# Side-chain choices in a minibinder against a bacterial SCP2 domain-containing protein

The target is a bacterial SCP2 domain-containing protein.

Target sequence: MRLSLLLFLLSVKLKMAAKTNEAFQNYIGTIELKILIKTANNRWGRLFVFDKGKVSSIGGANHISDAALVWSDPGSAFSVMLKGTEEASFNAAAKGKLKVEGMAYYIQWFNDAVKIIM

Starting minibinder sequence: SEEERKEIERALRRISRELARGAKSPEAKELRREIRENIEKFKGHTGPFFFKVAAANFSIEARRILAAA

All structures and binding outcomes described here are computational predictions, not measurements.

## The loop and the start of helix 3

The first variant combines F42V and F49I, and predicted affinity falls. In the starting design, binder Phe42 rests against target Ala104, Tyr105 and Gln108. Binder Phe49 covers target Glu86, Ser89 and Phe90, and its backbone hydrogen-bonds to target Gln108. The variant cannot be placed reliably on the target. Smaller branched side chains probably cover less surface than the rings, though either mutation could be responsible.

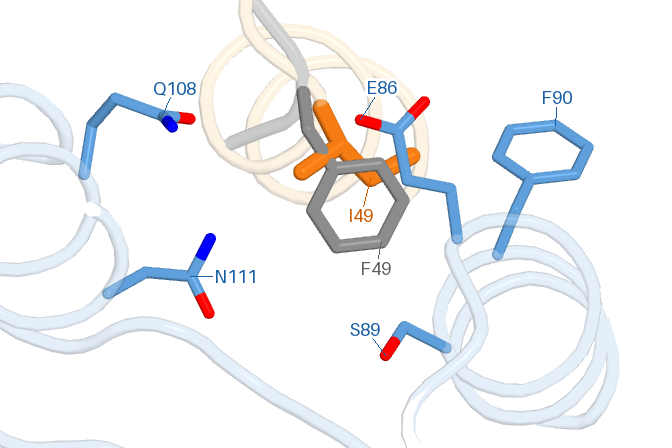
F49I is shown near target Glu86, Ser89, Phe90 and Gln108, with the old side chain gray, the new one orange and target residues blue. Here and below, any dashes link polar atoms that lie close in one sampled model; the description keeps to bonds found in a majority of the models.

H45L, also made in the starting design, is predicted to weaken binding. Binder His45 sits in the loop between helices 2 and 3, against target Tyr105 and Gln108. With leucine the binding geometry becomes uncertain, so the new contacts are unknown. A purely hydrophobic side chain may be a poor partner for the polar groups of these neighbors.

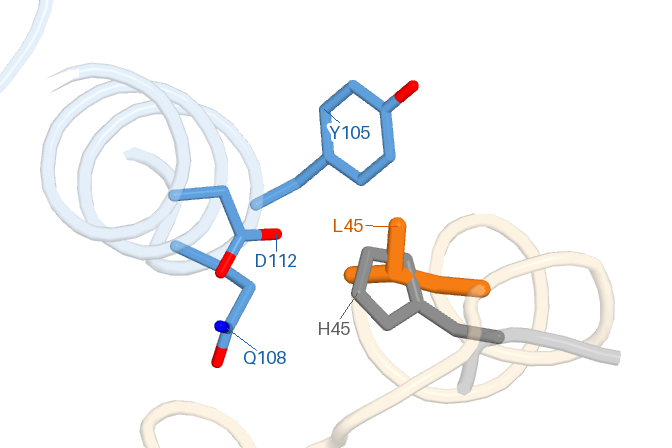
H45L is shown with target Tyr105, Gln108 and Asp112.

With F50L and I60T, both in helix 3, predicted affinity falls, and the starting design remains the current lead. Binder Phe50 lies against target Ile107, Gln108 and Asn111, with a backbone hydrogen bond to Gln108, whereas binder Ile60 only grazes target Ala93, Ala94 and Gly96. No dependable complex emerges. Losing the well-packed ring is the likelier cause, but the mutations are not tested separately.

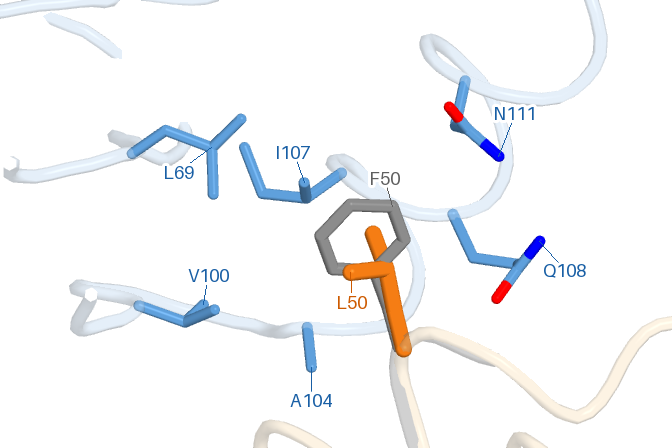
F50L is shown among target Leu69, Val100, Ile107, Gln108 and Asn111.

The next variant pairs H45E with P48V, and predicted affinity rises sharply. Binder Glu45 keeps the histidine's contact with target Tyr105 but gives up the one with Gln108. Binder Val48, like the proline before it, only brushes target Gln108. These contacts do not explain the gain. Replacing proline frees the backbone and may let the loop settle differently, but the glutamate could also contribute. Both mutations are carried forward in the current lead.

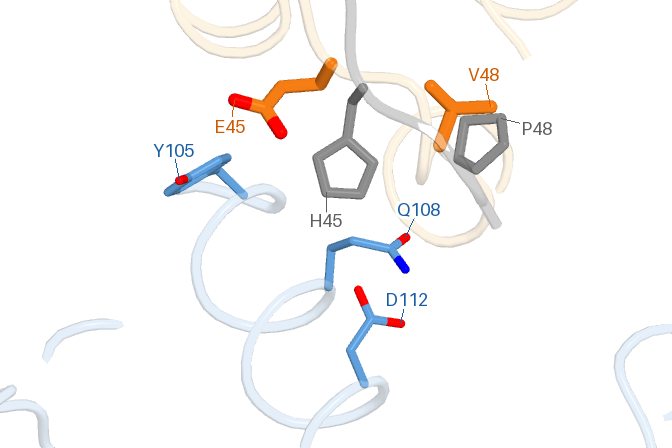
H45E and P48V are shown with target Tyr105, Gln108 and Asp112.

V48M together with F51Y is predicted to weaken binding greatly. Binder Met48 keeps valine's marginal contact with target Gln108, while binder Tyr51 loses the phenylalanine's light touch on that residue and finds no steady partner. Target Tyr105 now meets binder Thr46 in place of Glu45. This exchange suggests a shifted loop, which cannot be assigned to either mutation alone.

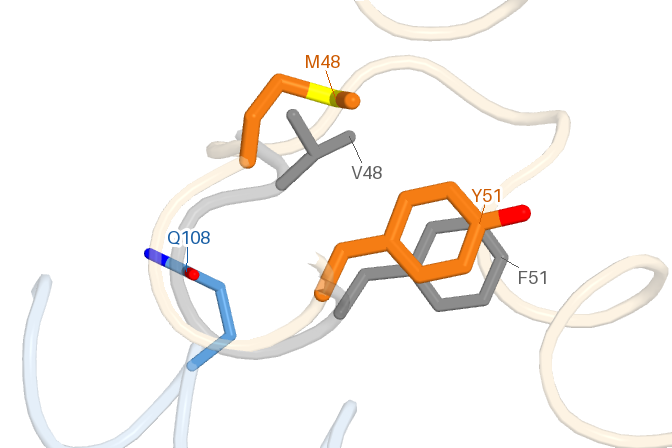
V48M and F51Y are shown beside target Gln108.

## Helix 3 and its neighbors

V53Y changes a residue within helix 3, and predicted affinity falls steeply. Binder Val53 sits against Leu98 in a target strand, and the tyrosine variant has no well-defined binding mode. The space between helix and strand probably accommodates a compact side chain but not a large ring.

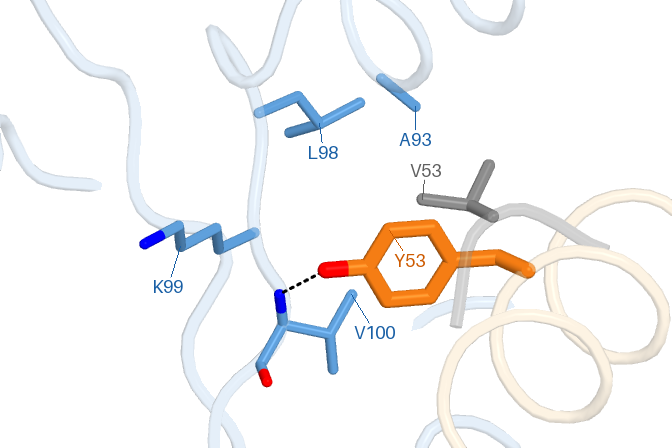
V53Y is shown with target Ala93, Leu98, Lys99 and Val100.

Combining F50S with K52F is predicted to weaken binding severely. In the current lead, binder Phe50 reaches target Leu69 as well as Ile107, Gln108 and Asn111, and binder Lys52 lies against target Phe90. The variant's placement is too uncertain to assign contacts. Small, polar serine would probably leave the ring's site unfilled, while the separate effect of K52F is unknown.

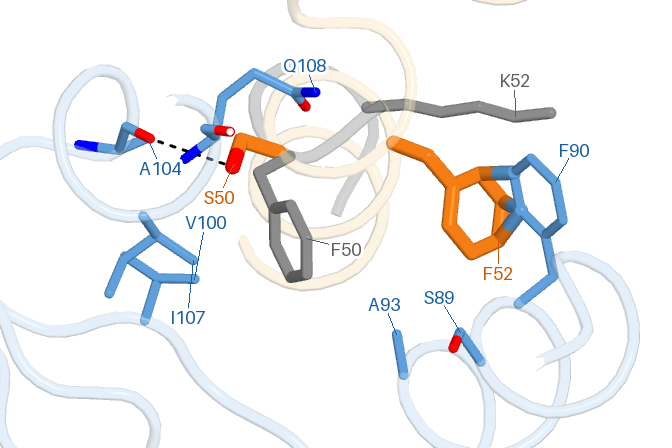
F50S and K52F are shown with target Phe90, Val100, Ile107 and Gln108.

Back in the loop, V48S alone brings a large fall in predicted affinity. Serine skims target Gln108 much as valine does, but binder Phe50 loses its contact with target Leu69. Valine's branched side chain may help the loop position the start of helix 3. A residue can therefore matter even when it has little direct contact with the target.

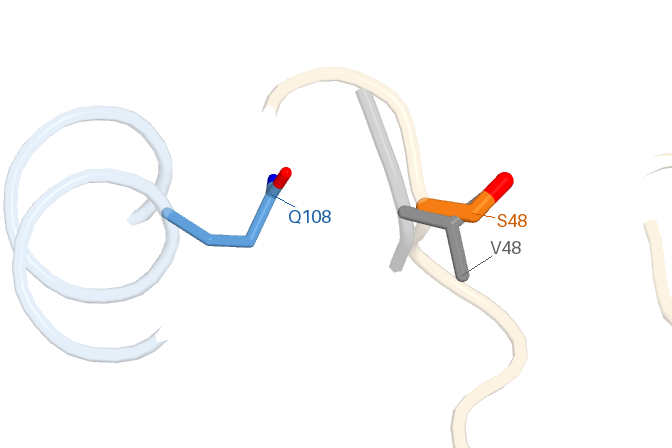
V48S is shown beside target Gln108.

When K41Y and N57D are introduced together, predicted affinity falls markedly. Binder Lys41 lies along target Met103 and Tyr105. Binder Asn57 rests on target Lys99 and hydrogen-bonds to the backbone of target Leu98 and Val100. The variant yields no trustworthy arrangement. An asparagine amide can both donate and accept hydrogen bonds, whereas charged aspartate only accepts, so pairing with the strand plausibly suffers. K41Y may add to the loss.

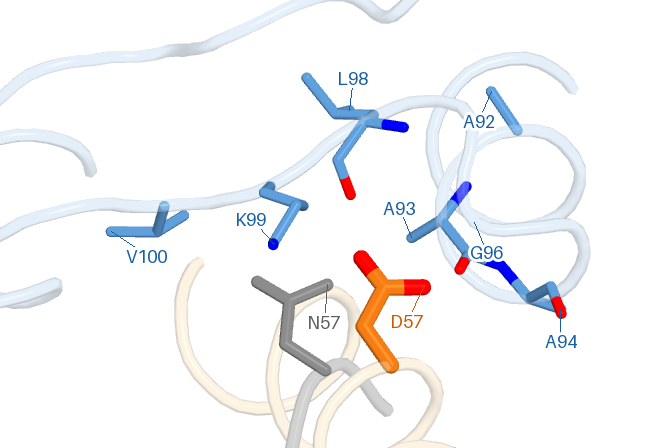
N57D is shown near target Leu98, Lys99 and Val100, with the variant laid onto the current lead's pose.

The pair V53I and N57V is predicted to weaken binding substantially. It alters both the packing on target Leu98 and the hydrogen bonding to the target strand, and the resulting complex is poorly defined. A valine side chain cannot replace the amide's hydrogen bonds, and isoleucine may crowd binder position 53. The two effects cannot be separated here.

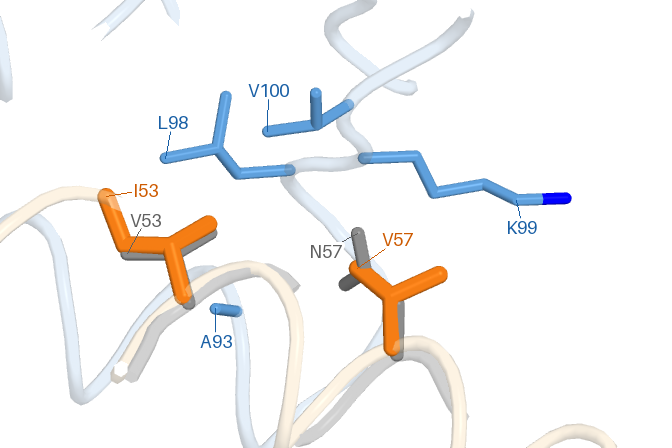
V53I and N57V are shown near target Ala93, Leu98, Lys99 and Val100, with the variant superimposed on the current lead's pose.

With F51L alone, predicted affinity rises strongly. Binder Phe51 only grazes target Gln108, and Leu51 makes similarly light contact with target Ala104 and Gln108. Farther along the helix, binder Ala56 gains packing against target Ala93. The smaller side chain may let helix 3 seat more favorably, making the benefit mostly indirect. This variant becomes the current lead.

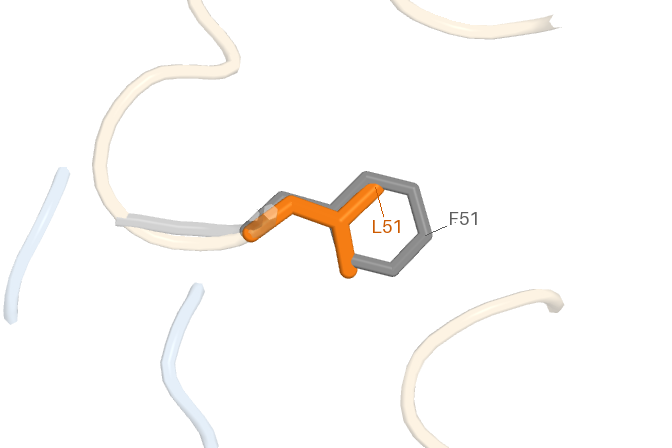
F51L is shown in close-up, with no target residue near enough to be drawn.

## Across helix 2, the loop and helix 3

E45Y is predicted to weaken binding considerably. Binder Glu45 contacts target Tyr105; the tyrosine keeps that contact, adds target Gln108 and hydrogen-bonds to target Asp112. Binder Val53 also gains contact with target Val100. The contacts do not account for the loss, a reminder that additional interactions need not improve a design.

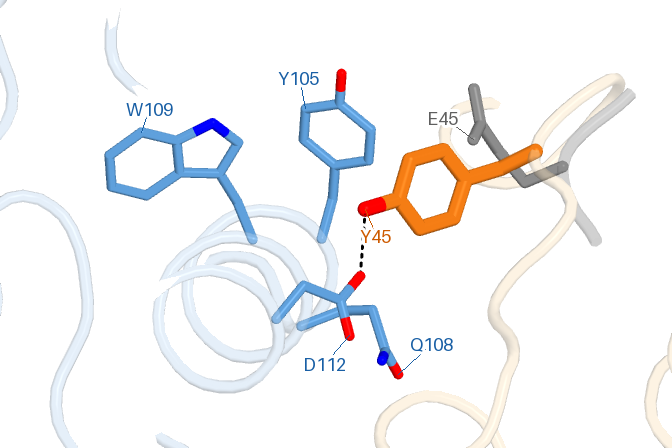
E45Y is shown with target Tyr105, Gln108, Trp109 and Asp112.

For K52Y with N57I, predicted affinity falls a long way. The mutations replace the lysine lying on target Phe90 and the asparagine bonded to target Leu98 and Val100, and no reliable placement is found. Every replacement tried for binder Asn57 removes its side-chain hydrogen-bond donor and accompanies a large loss. This points to the amide, although each variant also carries a second mutation.

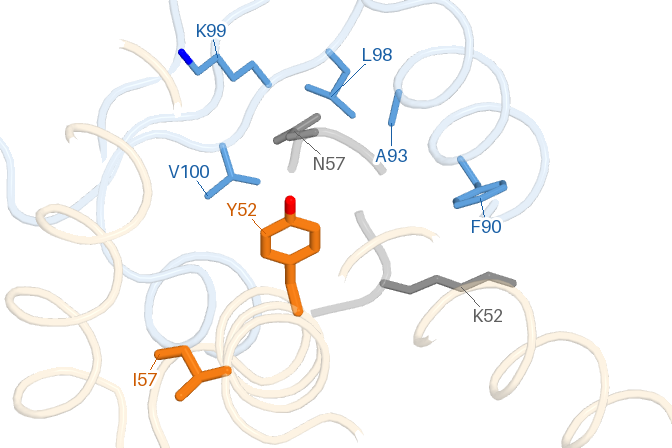
K52Y and N57I are shown near target Phe90, Leu98, Lys99 and Val100, with the variant overlaid on the current lead's pose.

E37D and F50W together are predicted to strengthen binding. Binder Asp37 settles against target Met103, which the glutamate only brushes. Binder Trp50 retains the phenylalanine's contacts and its backbone hydrogen bond to target Gln108, and extends to target Leu98 and Val100, while binder Ala56 loses contact with target Ala93. The larger indole plausibly fills this mostly hydrophobic site more completely, though E37D may share the credit. Both mutations join the current lead.

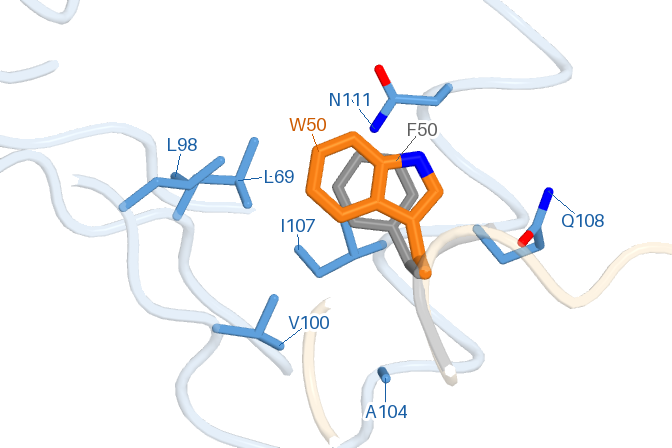
F50W is shown among target Leu69, Leu98, Val100, Ile107, Gln108 and Asn111.

I60M leaves predicted affinity essentially unchanged and is not carried forward. Methionine, like isoleucine, only skims target Ala93, Ala94 and Gly96. Binder position 60 appears to lie at the rim, where a longer hydrophobic side chain finds little more to cover.

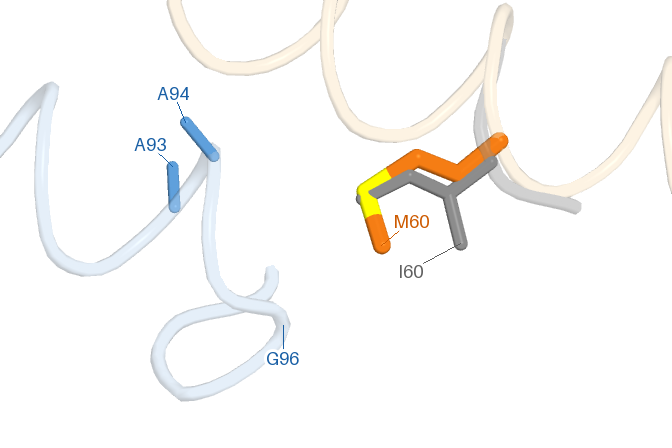
I60M is shown with target Ala93, Ala94 and Gly96.

After F42T in helix 2, predicted affinity falls sharply. Binder Phe42 spans target Ala104, Tyr105 and Gln108, whereas threonine scarcely reaches Tyr105. This single mutation supports a need for the ring's broad surface, consistent with the earlier variant containing F42V.

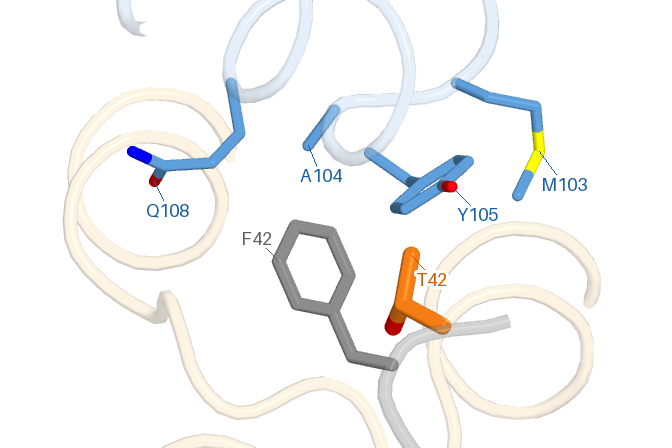
F42T is shown with target Met103, Ala104, Tyr105 and Gln108.

V53Y, now made in the lead containing Asp37, Trp50 and Leu51, is predicted to weaken binding greatly. Here binder Val53 makes only light contact with target Phe90, Ala93 and Val100, yet tyrosine again leaves the binder without a convincing position. Light contact apparently does not mean there is room for a ring.

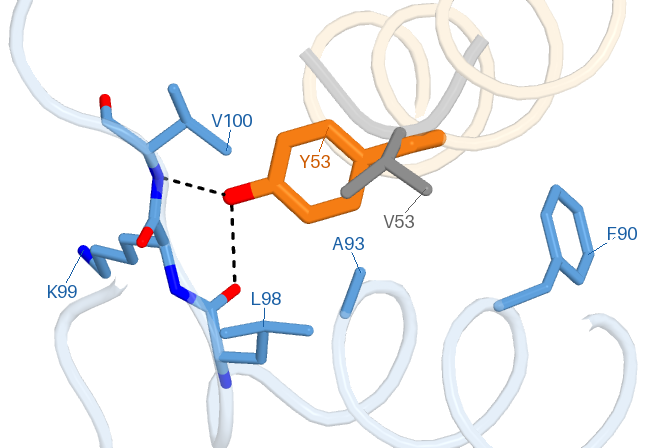
V53Y is shown with target Phe90, Ala93, Leu98, Lys99 and Val100.

## What the target wants from a binder

The best design carries E37D, H45E, P48V, F50W and F51L, and its predicted affinity is far above that of the start.

Final sequence: SEEERKEIERALRRISRELARGAKSPEAKELRREIRDNIEKFKGETGVFWLKVAAANFSIEARRILAAA

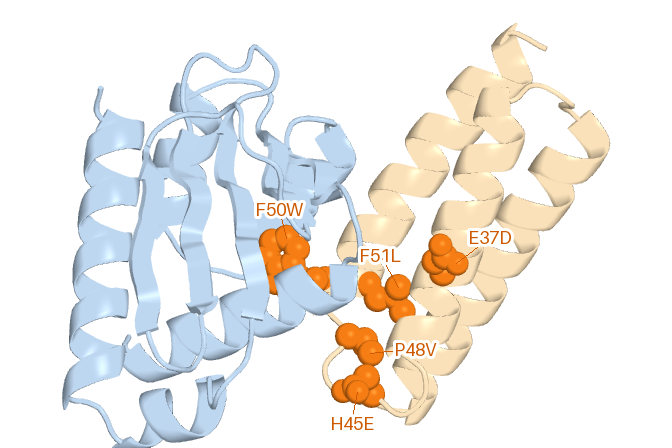
The whole final complex is shown with the target pale blue, the binder pale orange and the side chains that differ from the start as orange spheres.

The predictions favor an interface built on aromatic binder residues. Phe42 covers target Ala104, Tyr105 and Gln108, Phe49 meets the target helix around Phe90, and Trp50 occupies the site lined by target Leu69, Leu98, Val100 and Ile107. Hydrogen bonds frame this packing: the backbones of binder residues 49 and 50 engage target Gln108, binder Asn57 pairs with the target strand, and binder Asn38 bonds to the backbone of target Ala104.

Around this center, the favored binder has Asp37 and Lys41 on target Met103, Glu45 on target Tyr105, and Lys52 and Ala56 on target Phe90. The predictions also prefer modest aliphatic side chains at binder positions 48, 51 and 53, despite their slight contacts, while position 60 accepts isoleucine or methionine. They disfavor shrinking the binder's central aromatic residues, leucine or tyrosine at 45, serine at 48, tyrosine at 53 and losing the amide at 57. Of these preferences, those at 37, 41, 49, 50, 52 and 57 are less certain because they rest only on paired mutations.